An arginine projecting from a short helix, near an exposed phenylalanine and a patch of β-sheet, marked the binding site on the target, the molybdopterin synthase sulfur carrier subunit from Chloroflexota.

Target sequence: MSDKDLIPITVELFGTSRLASGLRQLEIRLPSEVTPHRLAASLADACPALVGHGISGSRDALQDGYVLNLNGTAFLGQDVPVLKAGDSLLLLSNQAGG

Starting binder, a helical miniprotein of 89 residues: GSNISIQELLMLAGNYRVFAKSLETKGEPLSPEERRQVEEKLALIKENLEYARSLAKDPKVPESLKEHVRVAVENYEDDKAAYDELLKQ

Predicted structure:
């Protein structure tokens, strides 16, 4: 998939992810069809401070105790819905790292 | 006072944001039921904001948790602003 197929996605940060990064949100560019693995890797690339504070040390998954929500309407599980430009992901912590 | 931990306080702020975002994403005026939910949650947001602010002034809060409390205050202030904005619709 070429870089021309990437779309802008806002990621809002909460809890320890916001603490570690110092950011309320960031913009990343993703393909509209993305795996959870690719999504986690893209977040780690865009904001390395999230590794250990939202993203696993292997950079290929969310860390246990963290979840993503799409647009306030869907918590992401095994699959990521087809994304659209301007979509928001909310990175939420169920606990202080871990 | 409140019995929730600082960690729970932070988690709840995120949940309030999710709810507000769902209504923002919908892009329609609030139904009567949605307006009641926004008002009810706003009251709880204000309670938690006051509690977070009290923790920010509490000398007994360990230094290691002061940044968590600061973030909680910021999160609840953001939530309050979002909910106030929703009620203007």
């Amino acid at each position: 998939m070429s870089d021309k197929d990437l779309i802008p996605i806002t990621v809002e940060l909460f809890g320890t992810s916001r603490l570690a990064s110092g950011l309320r949100q960031l913009e990343i560019r993703l393909p509209s069809e993305v795996t959870p693995h690719r999504l986690a890797a893209s977040l780690a690339d865009a904001c390395p401070a999230l590794v250990g504070h939202g993203i696993s040390g292997s950079r290929d998954a969310l860390q246990d105790g963290y979840v993503l929500n799409l647009n306030g309407t869907a918590f992401l599980g095994q699959d990521v819905p087809v994304l659209k430009a301007g979509d928001s992901l909310l990175l939420l912590s169920n606990q202080a790292g871990g | 006072g409140s019995n929730i931990s600082i960690q729970e306080l932070l988690m709840l702020a995120g949940n309030y944001r999710v709810f507000a975002k769902s209504l923002e994403t919908k892009g329609e005026p609030l139904s009567p039921e949605e307006r009641r939910q926004v008002e009810e949650k706003l009251a709880l947001i204000k309670e938690n904001l006051e509690y977070a602010r009290s923790l920010a002034k509490d000398p007994k809060v360990p230094e290691s948790l002061k940044e968590h409390v600061r973030v909680a205050v910021e999160n609840y202030e953001d939530d309050k602003a979002a909910y106030d904005e929703l009620l203007k619709q």

All structures and outcomes described here were computed predictions, with no experimental affinity measurements behind them. In the starting model, binder helix 1 lay across the target's sheet and the turn containing N71 and G72, while binder helix 3 faced the target helix bearing R18 and L19. Each mutant was made from, and compared with, the best design up to that point, termed the parent sequence. Replacements always refer to the binder.

The binder bearing V18->K was predicted to underperform the parent sequence by a wide margin. The valine, on helix 1, had rested against target N69, G72 and L92, whereas the mutant could not be placed reliably on the target. A long, charged side chain was probably hard to accommodate where a compact nonpolar one had met the sheet.

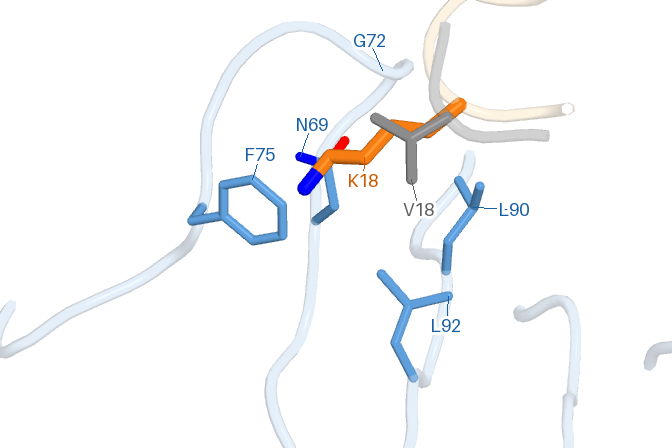
V18->K laid onto the parent's pose, with the old side chain in gray, the new one in orange, and target N69, G72, F75, L90 and L92 in blue. Dashes in these pictures mark polar contacts in a single prediction; the text follows the consensus of the predictions, so the two can differ.

The computed verdict on T25->Y was improved binding. Further along helix 1, the threonine had touched target N71 and hydrogen-bonded to its backbone. Tyrosine gave up that bond but still lay against N71, reached target T73 and hydrogen-bonded to target K84, suggesting that a broad ring with a polar tip suited this turn. Elsewhere, binder K21 gained a salt bridge to target E12, binder E67 and V71 met target L19 and G15, respectively, and binder M11 left target S93. This mutant became the parent sequence.

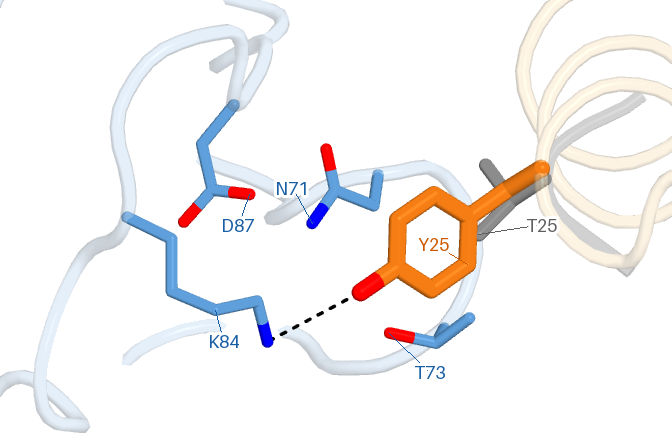
T25->Y with target N71, T73, K84 and D87.

D78->E, within helix 3, was predicted to favor binding to the target. Aspartate had formed salt bridges with target R18 and R24, and glutamate kept only the one to R18. Relative to the parent, however, binder V71 gained packing and binder E74 a salt bridge with that same arginine, while binder M11 shifted from target A96 to Q95. The extra methylene may have let the helix settle better around target R18. The replacement was carried forward.

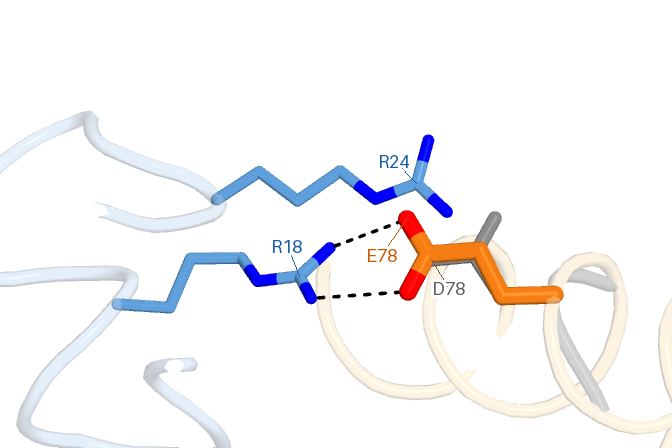
D78->E with target R18 and R24.

When S22->G was applied, modelled binding went up. The serine on helix 1 had sat against target G72, whereas glycine only grazed target N71, G72 and T73, and binder L10 lost its contact with target G15. No new interaction explained the gain. Glycine usually destabilizes a helix, but removing the side chain may have relieved crowding at the target's turn. G22 was retained in the parent sequence.

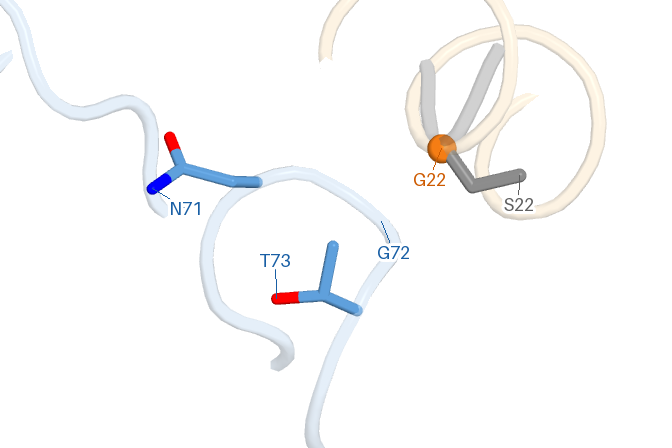
S22->G beside target N71, G72 and T73.

The G22->Q mutant was expected to bind more weakly than the parent sequence. Glutamine restored the contact with target G72, and binder L10 again touched target G15, much as with serine. That both residues ranked below glycine supported the inference that clearance mattered more here than side-chain contact, and glycine stayed.

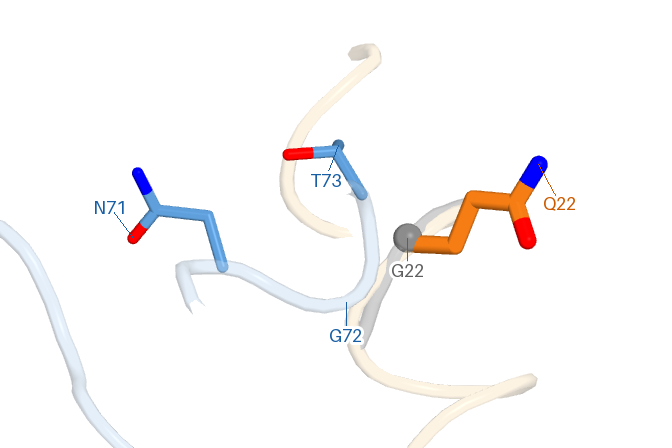
G22->Q beside target N71, G72 and T73.

The binder bearing V18->F fell far short of the parent sequence in the predictions. In place of the valine's fit against target N69, G72 and L92, there was no dependable bound arrangement. Because a nonpolar ring fared badly, as lysine had, charge alone could not account for the sensitivity of this position. Limited space was the likelier common cause.

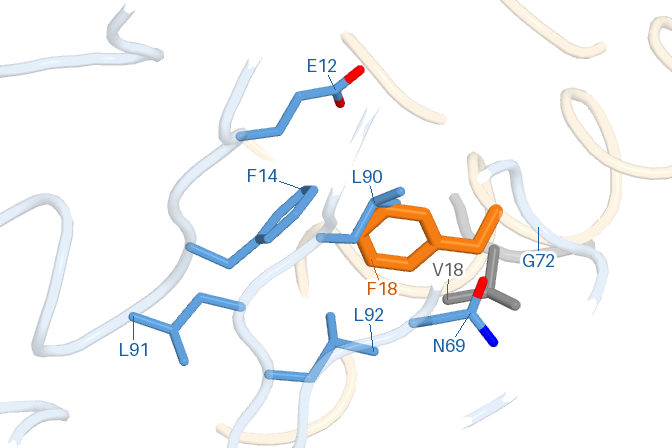
V18->F laid onto the parent's pose, with target residues including F14, N69, G72, L90 and L92.

For V71->I, the predicted verdict was essentially unchanged binding. Both side chains, on helix 3, packed against target G15, R18 and L19. The site evidently had room for another methyl group, but neither this nor new contacts from binder E8 to target A96 and binder L10 to target G15 brought a clear benefit. Valine was kept.

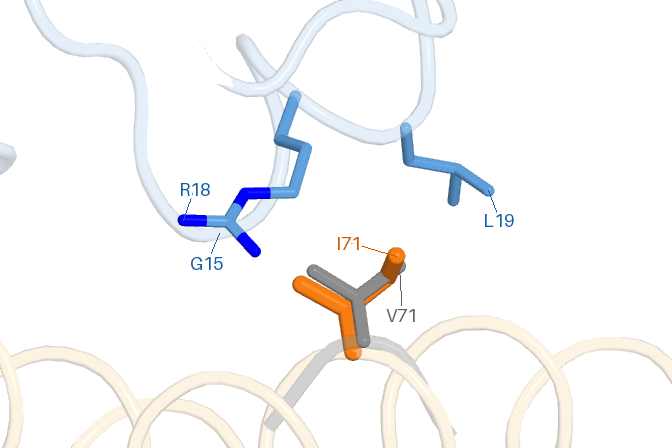
V71->I with target G15, R18 and L19.

Y25->N, within helix 1, strongly disfavored binding in the model. Asparagine hydrogen-bonded to the backbone of target N71, as threonine once had, but lost the ring's packing on target N71 and T73 and its bond to target K84. Binder K21 also lost its hydrogen bond to target S88. Added contacts from binder E8 and L10 to target A96 and G15 did not compensate, and the short amide seemed unable to cover the surface that tyrosine had spanned.

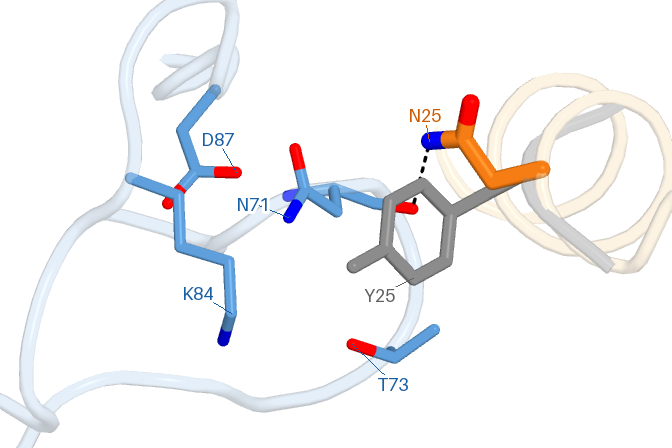
Y25->N with target N71, T73, K84 and D87.

With R17->E applied, predicted binding went down sharply. This helix 1 arginine had formed a salt bridge with target E12 while lying against target F14 and L90, and the mutant yielded no trustworthy complex. The reversal presumably set like charges opposite each other and also shortened the side chain that had covered the hydrophobic residues, although the two effects were not separated.

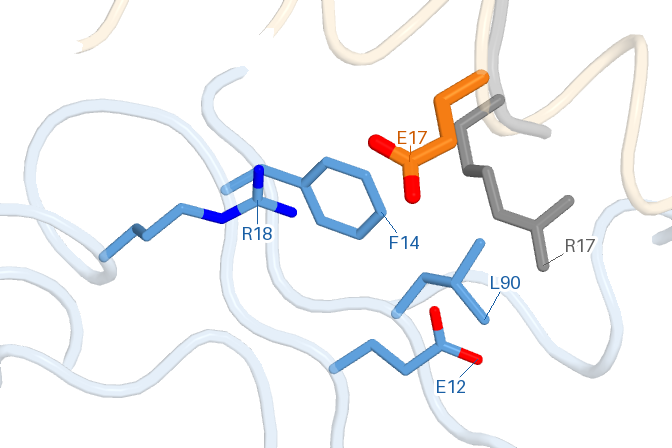
R17->E laid onto the parent's pose, with target E12, F14, R18 and L90.

The G14->D mutant was expected to show much weaker binding than the parent sequence. The glycine on helix 1 had only skimmed target F14 and L92, and aspartate pressed against both. Binder N75 gained a hydrogen bond to target R18, but binder R17, V18 and V71 lost packing with target L90, N69 and R18, respectively. A carboxylate wedged against this nonpolar surface probably paid for shedding its water and disturbed the surrounding fit.

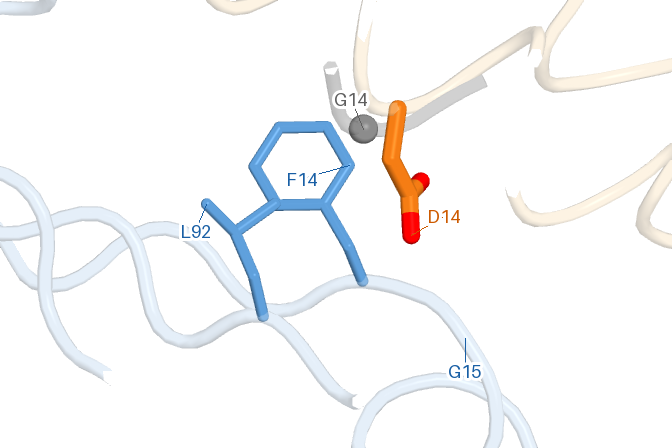
G14->D with target F14, G15 and L92.

The binder bearing E67->W was computed to underperform the parent sequence. Tryptophan lay against target L19 from helix 3 just as glutamate had, and binder L10 gained contact with target G15. These contacts did not explain the decline, although a large ring may have been a poor substitute for a well-solvated acid.

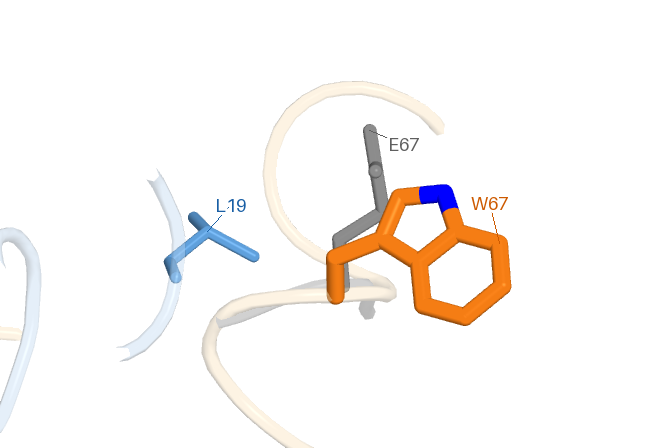
E67->W next to target L19.

The modelled verdict on Y25->Q was greatly reduced binding. Glutamine still touched target N71 but engaged neither T73 nor K84, while binder L10 picked up target G15. Threonine, asparagine and glutamine had thus all ranked below tyrosine, which implied that polarity was insufficient without the ring's area and reach. The separate contributions of ring and hydroxyl remained unknown.

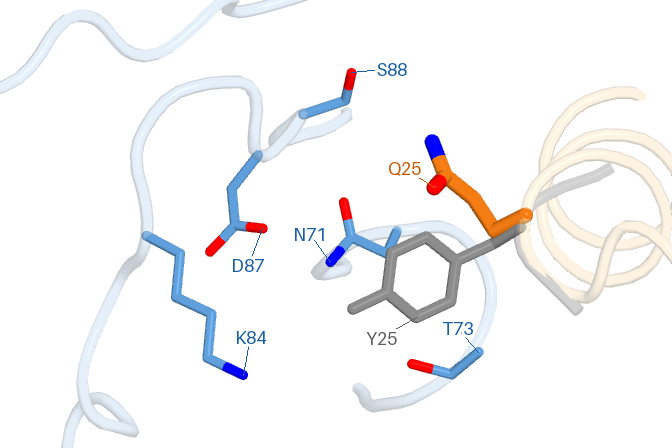
Y25->Q with target N71, T73, K84, D87 and S88.

L10->I, within helix 1, had an approximately neutral influence on predicted binding. Leucine had brushed target G97, and isoleucine brushed target G15 instead. With such marginal contact, the branching of the side chain appeared to matter little, and leucine remained.

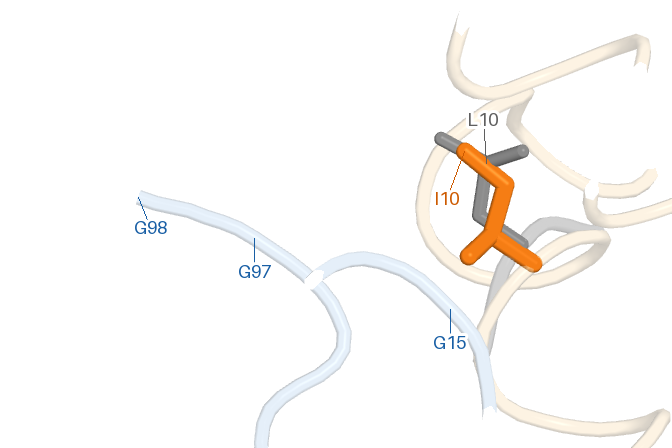
L10->I with target G15, G97 and G98.

When N75->E + D84->E were applied to helix 3, computed binding went up. Binder E75 preserved the asparagine's hydrogen bond to the backbone of target G15, added packing against target F14 and R18, and formed a salt bridge with R18, while binder V71 lost contact with target G15. Binder position 84 made no persistent target contact before or after. The contacts pointed toward position 75, where a longer acid could complement the arginine, but neither replacement was tested alone, so the gain belonged to the pair. Both entered the parent sequence.

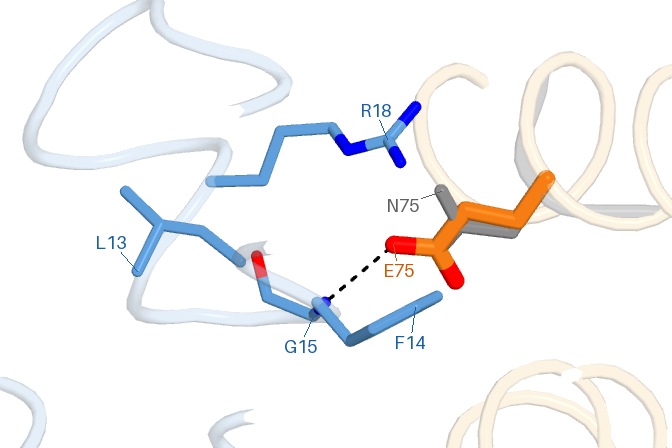
N75->E with target L13, F14, G15 and R18.

The Q7->W mutant was expected to bind on par with the parent sequence. Glutamine, early in helix 1, had touched A96 in the target's tail, whereas tryptophan found no lasting partner. Binder E78 also lost the packing it had in the parent against target R24. Neither contact appeared essential, and the replacement was not adopted.

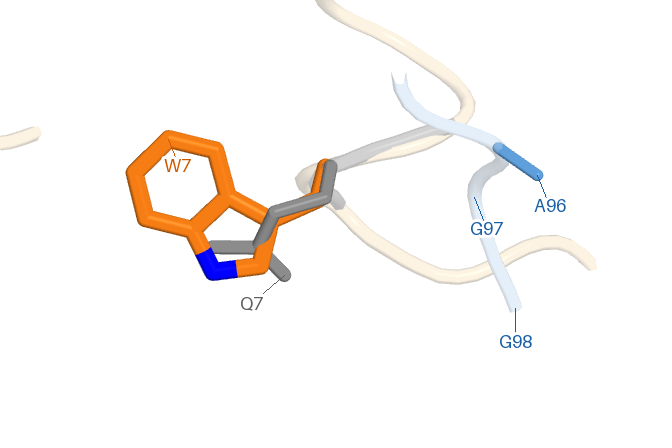
Q7->W near target A96, G97 and G98.

The binder bearing N15->Y was predicted to perform like the parent sequence. The asparagine on helix 1 had scarcely reached target L92, whereas tyrosine lay against target F75, L92 and S93 and hydrogen-bonded to the S93 backbone. The contacts did not reveal why this larger footprint brought no advantage, and asparagine was kept.

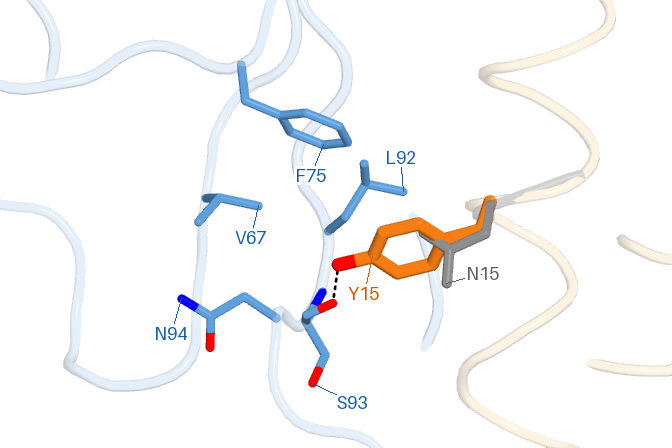
N15->Y with target V67, F75, L92, S93 and N94.

The computed verdict on K21->L was little change in binding. The helix 1 lysine had formed a salt bridge with target E12 and a hydrogen bond with target S88. Leucine lost both, maintained the packing against target N71 and G72, and added target L90. Nonpolar contact may have offset the missing polar interactions, and the parent sequence stood.

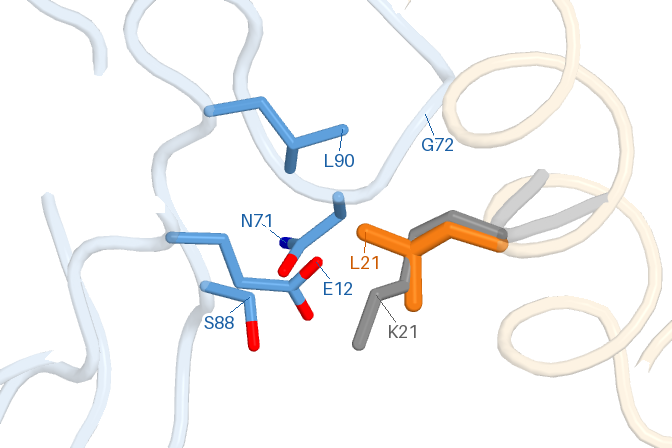
K21->L with target E12, N71, G72, S88 and L90.

The best design overall carried S22->G + T25->Y + N75->E + D78->E + D84->E. It ranked far above the starting binder in predicted binding, and its interface was modelled with confidence.

Final binder sequence: GSNISIQELLMLAGNYRVFAKGLEYKGEPLSPEERRQVEEKLALIKENLEYARSLAKDPKVPESLKEHVRVAVEEYEEDKAAYEELLKQ

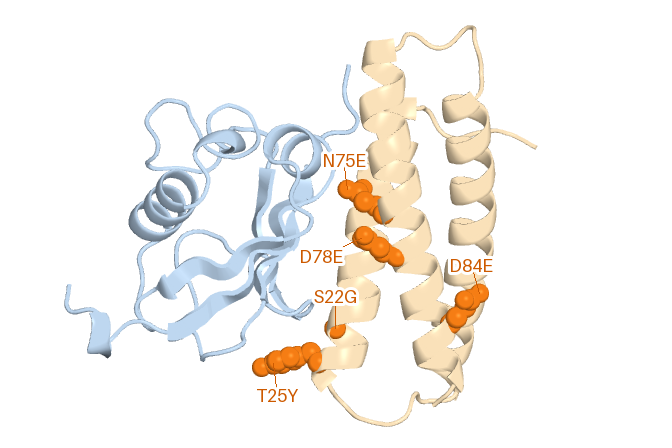
The whole final complex, with the target in pale blue, the binder in pale orange, and side chains that differ from the start as orange spheres.

Taken together, the predictions favored a binder whose first helix could lie close to the target's sheet. They called for arginine at binder position 17, pairing with target E12 and covering F14 and L90, a compact nonpolar valine at position 18 against target N69, G72 and L92, and tyrosine at position 25, spanning target N71, T73 and K84. Glycine was preferred at binder positions 14 and 22, apparently for clearance. On helix 3, the favored arrangement placed valine or isoleucine at position 71 against target R18 and L19 and gathered binder E74, E75 and E78 around that arginine, with the caveat that E75 was assessed only alongside E84 and that E74 was never varied.

Binder positions 7, 10, 15 and 21 tolerated the replacements tried without a predicted gain. The predictions argued against long or bulky side chains at binder position 18, acids at 14 or 17, serine or glutamine at 22, smaller polar residues at 25, and tryptophan at 67.